Scientist: The target is dihydromonapterin reductase from Gammaproteobacteria: MKSTTPGLRAIIHNASAWLPEKSGTPLSETLSCMLQIHVNAPYLLNHALLDLLRGHGHAAGDIIHFTDYVVERGSDKHIAYAASKAALDNMTRSFARKLAPEVKVNAIAPAMILFNEDDDAEYRQQALNKSLMKIAPGEKEVIDLIDYLLTSCYVTGRTFAVDGGRPLR

The starting minibinder is: RLEEHMRQARERGLPALYRRHGDDIIVILNPPADADLARLVREVRRRARRIVEEGLDIVPIRLN

Folding the sequences together gives this model.
């Protein structure tokens, strides 16, 4: 009798939304929206899908959260967003403690620079100068880090910044 | 490869389940604030079965 769902090797929480307090949305709704996307959903989904992670069968399962370097710096224009990412960052450690050794739980804190086709050269140069590395490396940097985390047998409970050193400027 | 599947999911704007490294199934979740999470869980379970049974590399998850 076929009765079981195949196991999941990993869950990657890639949902992100970015609402400032000056978005035109009521403040309570902005907060609720940021919390729902970045906190409530990962919390509930991790619990609801955990049996599939443990049923995987081989190596430890993985959960990956996407946080933000703003957790360390704070933000005066995106307070609800920053708070929600800080909660997600803490949940990374809490779930890592709860789910070890069967499931590893880590976070990636990117600061990606994305250009529109109509951005002029001055704007592009100013954006690149916001980091120490002064390049826009694209998604490959994040993808390579995900591959490392999935391959690792020893890394859990950590947040990895992919930001070109931006907080140190 | 994961890199290719992540790029395709982002370009299409859809959450996806995909198979990596043989039978490894990785789910990428992107629910909006108004998503029915219970339904999403049921769809993840159902589509994971579909990936294995049909030999698919990517199965999008669509929410109402």

All structures and binding effects discussed here are computed predictions, not experimental findings.

In what direction, if any, would the binder mutation E3R move binding?

Colleague: Neither way; predicted binding stays put. Glu3, in the binder's first helix, rests against target Ile143. Arginine keeps that contact and adds a salt bridge to target Asp144, but also approaches the target's positive Lys140. Attraction and repulsion may cancel. The starting design remains our reference, the best so far, on which each variant is built.

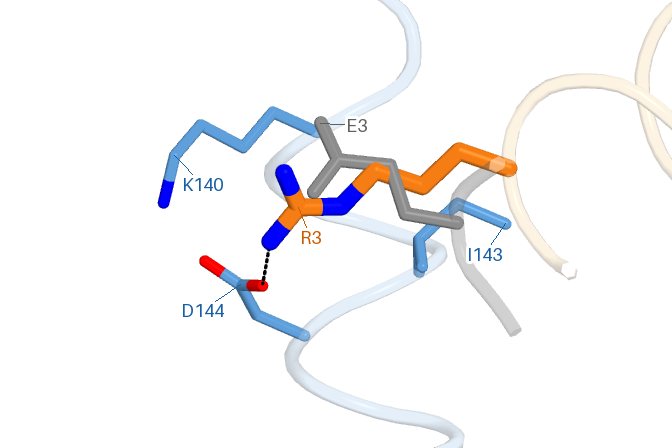
E3R is shown near target Lys140, Ile143 and Asp144, with the old side chain gray, the new one orange and target residues blue. In every panel, a dashed line is a polar contact in that particular model; a bond that most other predictions lack is treated as absent in the text.

Scientist: Is the V44I variant better, worse or the same as the reference?

Colleague: About the same, by prediction. In the binder's second helix, either side chain touches target Leu49. Isoleucine's extra carbon finds no new partner, and Val44 stays.

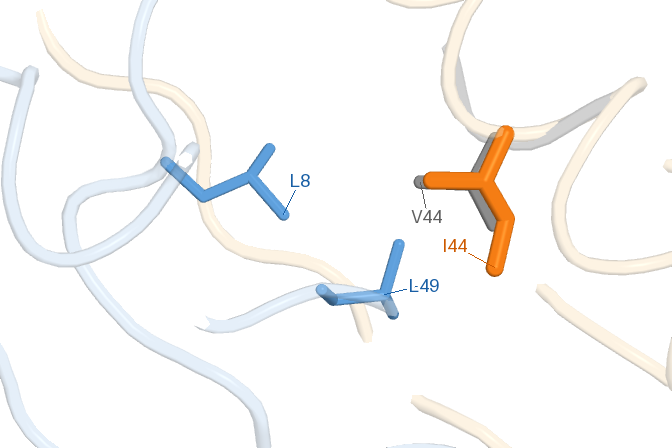
V44I is shown with target Leu8 and Leu49.

Scientist: Is P32F/V41K/R45K likely to strengthen binding?

Colleague: No, it is predicted to weaken it greatly. In the reference, the binder's loop residue Pro32 grazes target Ile37, and Val41 sits against target Ala48. Binder Arg45 hydrogen-bonds to that alanine's backbone, forms a salt bridge with target Asp51 and leans on Leu52. The variant cannot be placed reliably, so its contacts are unknown. Burying lysine's charge at position 41 could be costly, but no single mutation can be blamed.

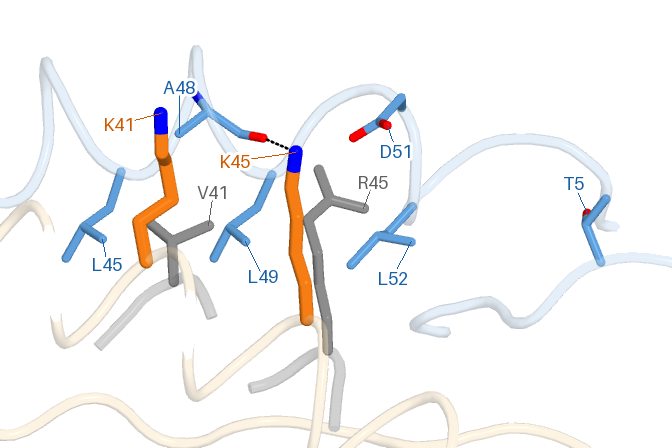
R45K and V41K are shown with target Thr5, Leu45, Ala48, Leu49, Asp51 and Leu52.

Scientist: Which way, if any, would I25L/N30D/R45Q move binding?

Colleague: It is expected to hold level. On the binder's second strand, Leu25 keeps isoleucine's contacts with target Leu8 and Arg9 but leaves Pro6. In the following loop, Asp30 adds a hydrogen bond to target Asn14. Gln45 still bonds to the backbone of target Ala48 but gives up Asp51 and Leu52. The binder shifts, reaching target Gln36 and Asn40 while its own Leu40 and Val41 lose their packing. These changes may offset each other, and none of the mutations is kept.

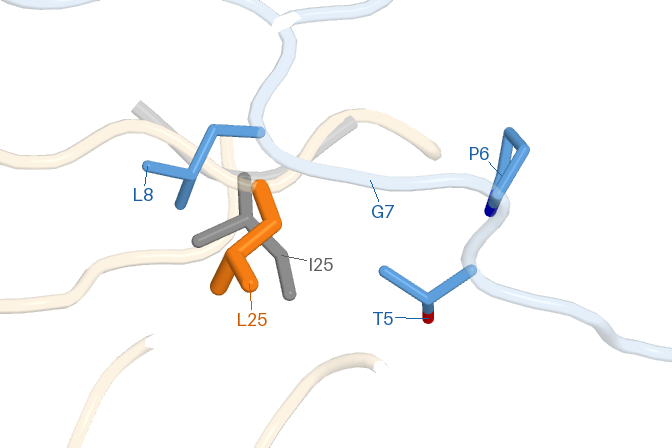
I25L is shown with target Thr5, Pro6, Gly7 and Leu8.

Scientist: How does D24T compare with the reference?

Colleague: It is predicted to be worse. Asp24, on the binder's second strand, lies against target Arg9, whereas threonine makes a backbone hydrogen bond to it. The binder moves, gaining target Gln36 and Asn40 while its second helix loses packing against target Leu45, Ala48 and Leu52. The previous variant tolerates a similar shift, so the contacts don't fully explain the decline.

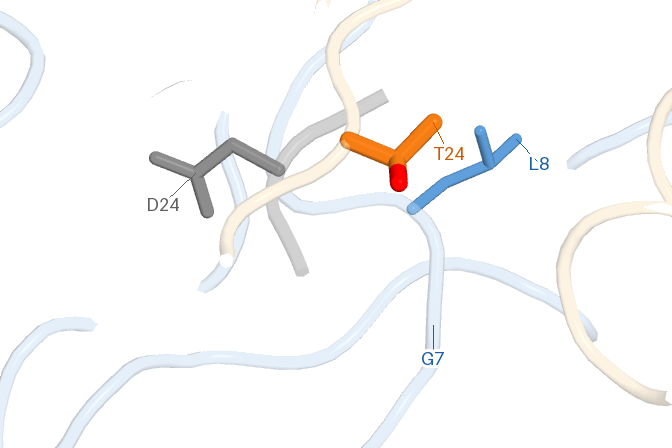
D24T is shown near target Gly7 and Leu8, with the old binder laid onto the new pose.

Scientist: Should we expect N30W to strengthen binding?

Colleague: No, the modelled effect is neutral. Binder Asn30 touches target Asn14 and Ala15, while tryptophan, for all its bulk, reaches only Asn14. Neighboring binder Leu29 also loses its backbone bond to target Ala15 and its contact with Leu45, at no evident cost.

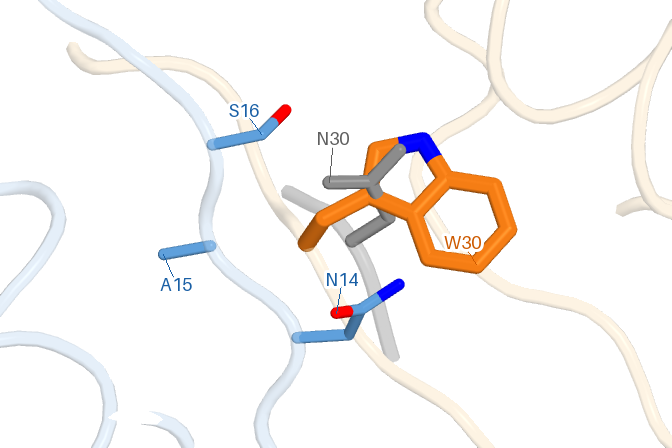
N30W is shown with target Asn14, Ala15 and Ser16.

Scientist: In what direction would Y18L move binding, if at all?

Colleague: Upward, by a large predicted margin, and this variant becomes the reference. Position 18 lies on the binder's first strand, where neither tyrosine nor leucine makes lasting contact with the target. The gains come elsewhere: binder Met6 meets target Ile146, His21 meets target Arg9, and Asp24 meets target Gly7. Perhaps the smaller, nonpolar leucine fits the binder's own fold better and helps position those residues, but that is an inference.

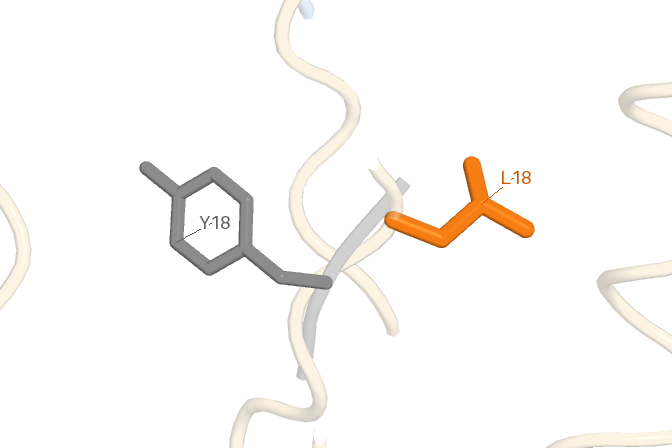
Y18L is shown with the old binder laid onto the new pose and no target residue near enough to draw.

Scientist: Is V41W better, worse or the same as this new reference?

Colleague: The same, as computed. Binder Val41 touches only target Ala48, while tryptophan spreads across Leu44, Leu45, Ala48 and Leu49. This hydrophobic face of the target helix apparently has room for a large ring, but covering more of it brings no clear benefit. Valine stays.

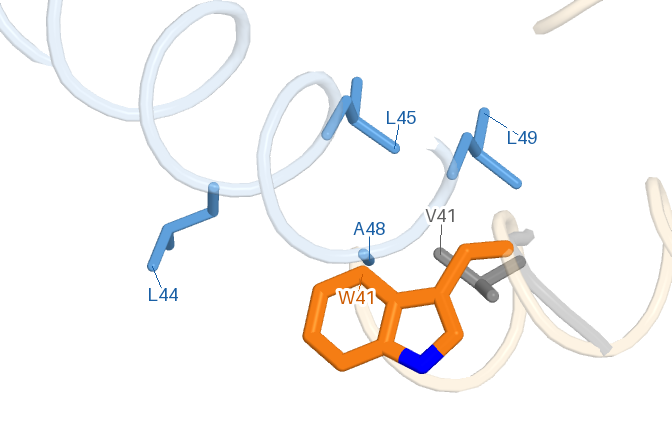
V41W is shown with target Leu44, Leu45, Ala48 and Leu49.

Scientist: Is L29I likely to tighten binding?

Colleague: No, the prediction is neutral. Leu29 ends the binder's second strand, nestling against target Ile11 and Leu45 while its backbone bonds to Ile12, Asn14 and Ala15. Isoleucine loses the Ala15 bond, and binder Asn30 and Leu37 also shed contacts. The hydrophobic packing at position 29 and most of the strand pairing survive, which may be enough.

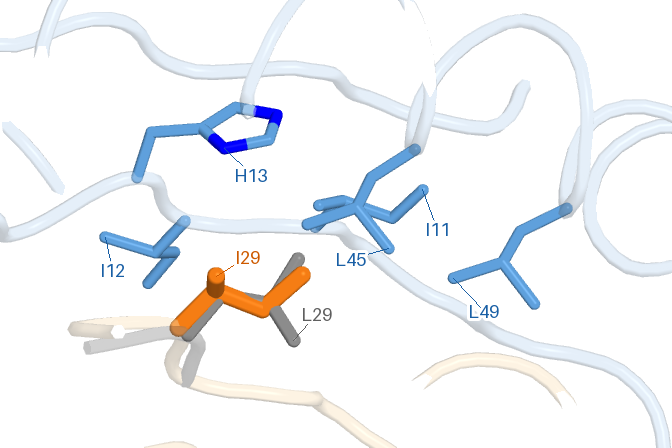
L29I is shown with target Ile11, Ile12, His13, Leu45 and Leu49.

Scientist: Would A33V move binding up or down?

Colleague: Neither, according to the prediction. Ala33, in the binder's loop, touches target Ile37, and valine extends to Cys33 and Gln36 as well. Meanwhile binder Asn30 trades target Asn14 for Ala15, giving up a hydrogen bond, which may offset the added packing.

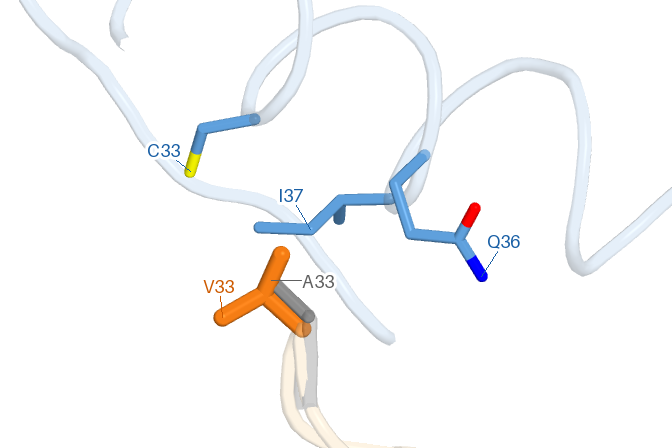
A33V is shown with target Cys33, Gln36 and Ile37.

Scientist: Where does E53S stand against the reference?

Colleague: About level in predicted binding. Neither glutamate nor serine at this position in the binder's second helix engages the target steadily, so the charge seems dispensable.

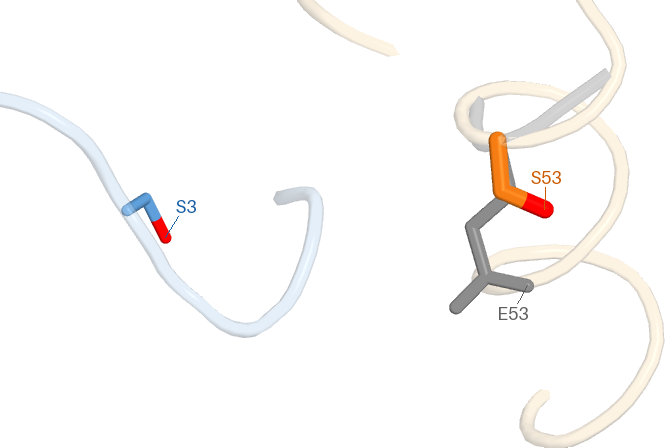
E53S is shown with target Ser3.

Scientist: Is D24Y/I25Y/L29Q likely to strengthen binding?

Colleague: No, it is expected to be far weaker. All three mutations lie on the binder strand that pairs with the target. Tyr24 touches target Leu8 in place of Gly7, and Tyr25 abandons target Pro6 and Leu8 to lie against Arg9, Ala10 and Leu150. Polar Gln29 hydrogen-bonds to target Asn14 but loses leucine's packing on Ile11 and Leu45 and its backbone bonds to Ile12 and Asn14. The binder shifts, and its Met6 leaves target Phe66 and Ile146. Disrupted strand pairing is a plausible cause, though the mutations' effects can't be separated.

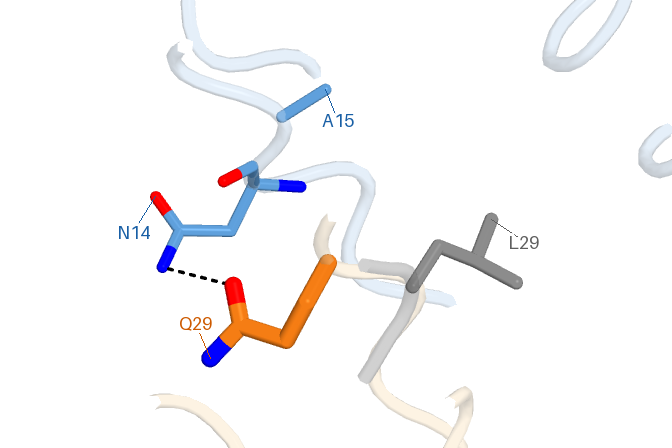
L29Q is shown near target Asn14 and Ala15, with the old binder laid onto the new pose.

Scientist: In what direction, if any, would R45E move binding?

Colleague: Sharply downward, by prediction. Glutamate merely touches target Ala48, losing arginine's hydrogen bond to that backbone, its salt bridge to Asp51 and its contact with Leu52. Glutamine also lacks the salt bridge in the neutral I25L/N30D/R45Q variant, so the larger problem may be bringing a negative charge toward target Asp51. That comparison is imperfect, since glutamine comes with other mutations.

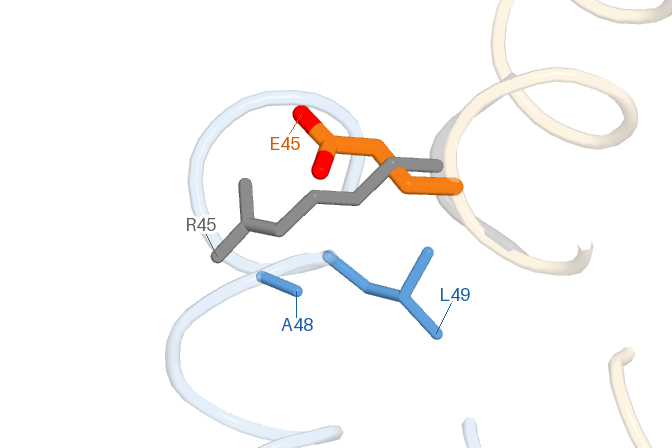
R45E is shown near target Ala48 and Leu49, with the old binder laid onto the new pose.

Scientist: Is A9V better, worse or the same as the reference?

Colleague: Better in predicted binding, so it joins Y18L in the reference. Ala9, in the binder's first helix, has no lasting target contact, and valine only brushes target Asn14. Binder Leu2 gains target Ile146, while binder Met6 and Asn30 lose touch with Asn14. The larger side chain may adjust how the helix sits, but the contacts alone don't explain the gain.

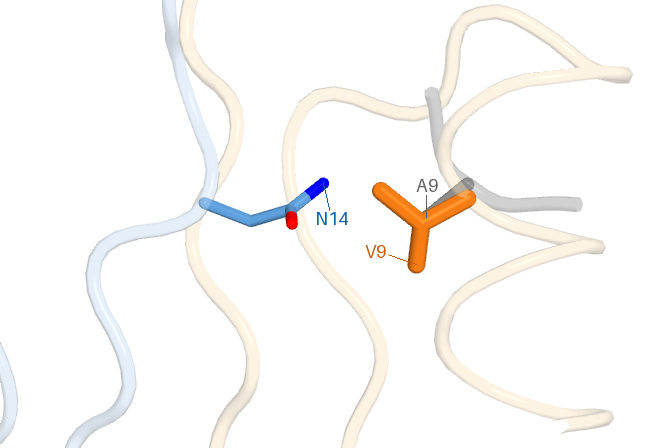
A9V is shown with target Asn14.

Scientist: Would A33R/V44M/R49L be likely to strengthen binding?

Colleague: No, it is modelled as neutral. Binder Arg33 keeps target Ile37, adds Cys33 and forms a salt bridge with Glu29. Met44 touches target Leu49 as valine does. The leucine at binder position 49 gives up arginine's contacts with target Thr4 and Thr5, including a hydrogen bond, and just skims Pro6. Binder Leu40 also loses target Leu45. Gains and losses may balance, and the reference stands.

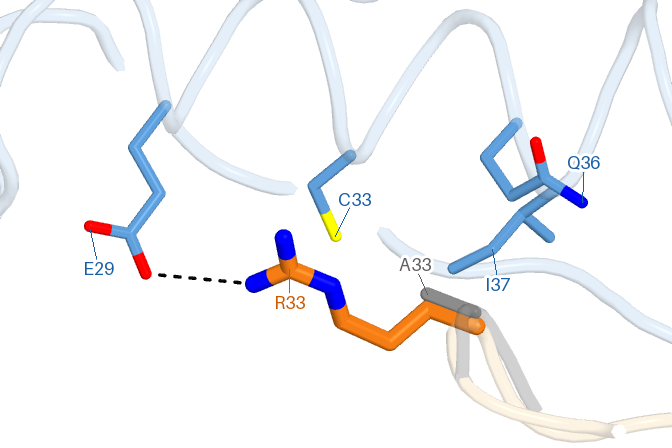
A33R is shown with target Glu29, Cys33, Gln36 and Ile37.

Scientist: Which way, if any, would E3L move binding?

Colleague: Predicted binding stays put. In this reference, binder Glu3 rests on target Ile143 and lies near the similarly charged Glu139. Leucine touches both without that repulsion, yet removing the charge brings no clear gain.

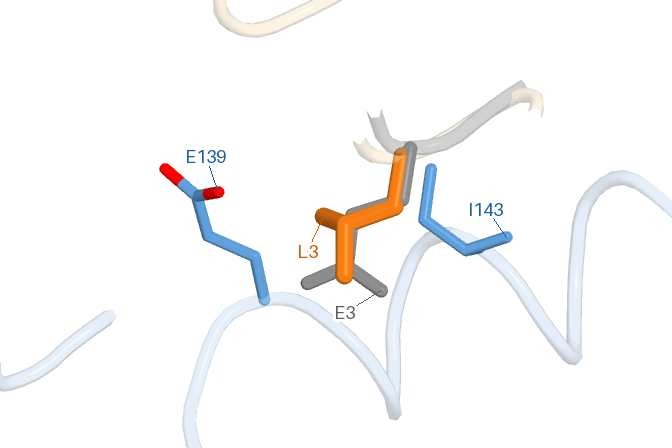
E3L is shown with target Glu139 and Ile143.

Scientist: Is E3R/R12E/R47A better, worse or the same as the reference?

Colleague: Better, as predicted, and all three mutations are kept. Binder Arg3 retains target Ile143 and replaces the repulsion from Glu139 with a salt bridge. Binder Asn30 regains its hydrogen bond to target Asn14. Positions 12 and 47, in the binder's first and second helices, have no steady target contact before or after. The salt bridge may help, but E3R alone is neutral in the starting design, so the credit belongs to the combination.

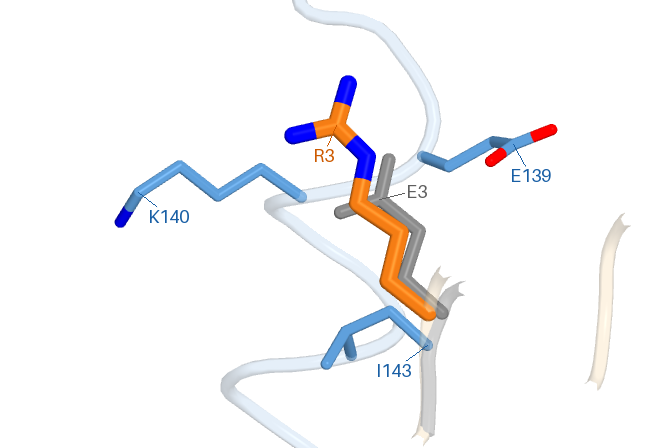
E3R is shown with target Glu139, Lys140 and Ile143.

Scientist: Which design is best overall?

Colleague: E3R/A9V/R12E/Y18L/R47A, which is predicted to bind far better than the start and has a confidently modelled interface: RLREHMRQVREEGLPALLRRHGDDIIVILNPPADADLARLVREVRRAARRIVEEGLDIVPIRLN

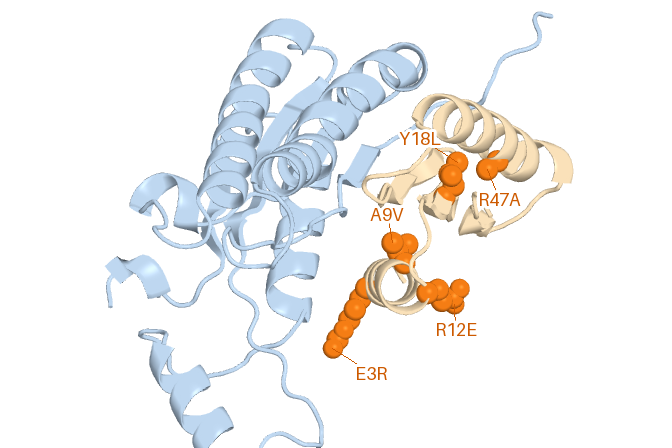
The final complex is shown with the target pale blue, the binder pale orange and side chains that differ from the start as orange spheres.

Scientist: What does this target want from a binder?

Colleague: The predictions favor a binder strand whose backbone pairs along target Arg9 to Ala15, with aliphatic side chains at binder positions 25 to 29 and aspartate at 24. Beside it, hydrophobic binder residues 37, 40, 41 and 44 cover the target helix from Ala41 to Leu49, and Arg45 reaches target Asp51. On the first helix, binder Leu2 and Met6 meet the hydrophobic patch around target Ile146, while Arg3 and Arg7 pair with target Glu139.

They also favor leucine at binder position 18 and valine at 9, despite little or no direct contact, whereas extra bulk at 30, 33, 41 or 44 earns nothing clear. They argue against glutamate at 45 and threonine at 24. Judging only from combined mutations, they also suggest avoiding lysine at 41, tyrosines at 24 and 25, and glutamine at 29.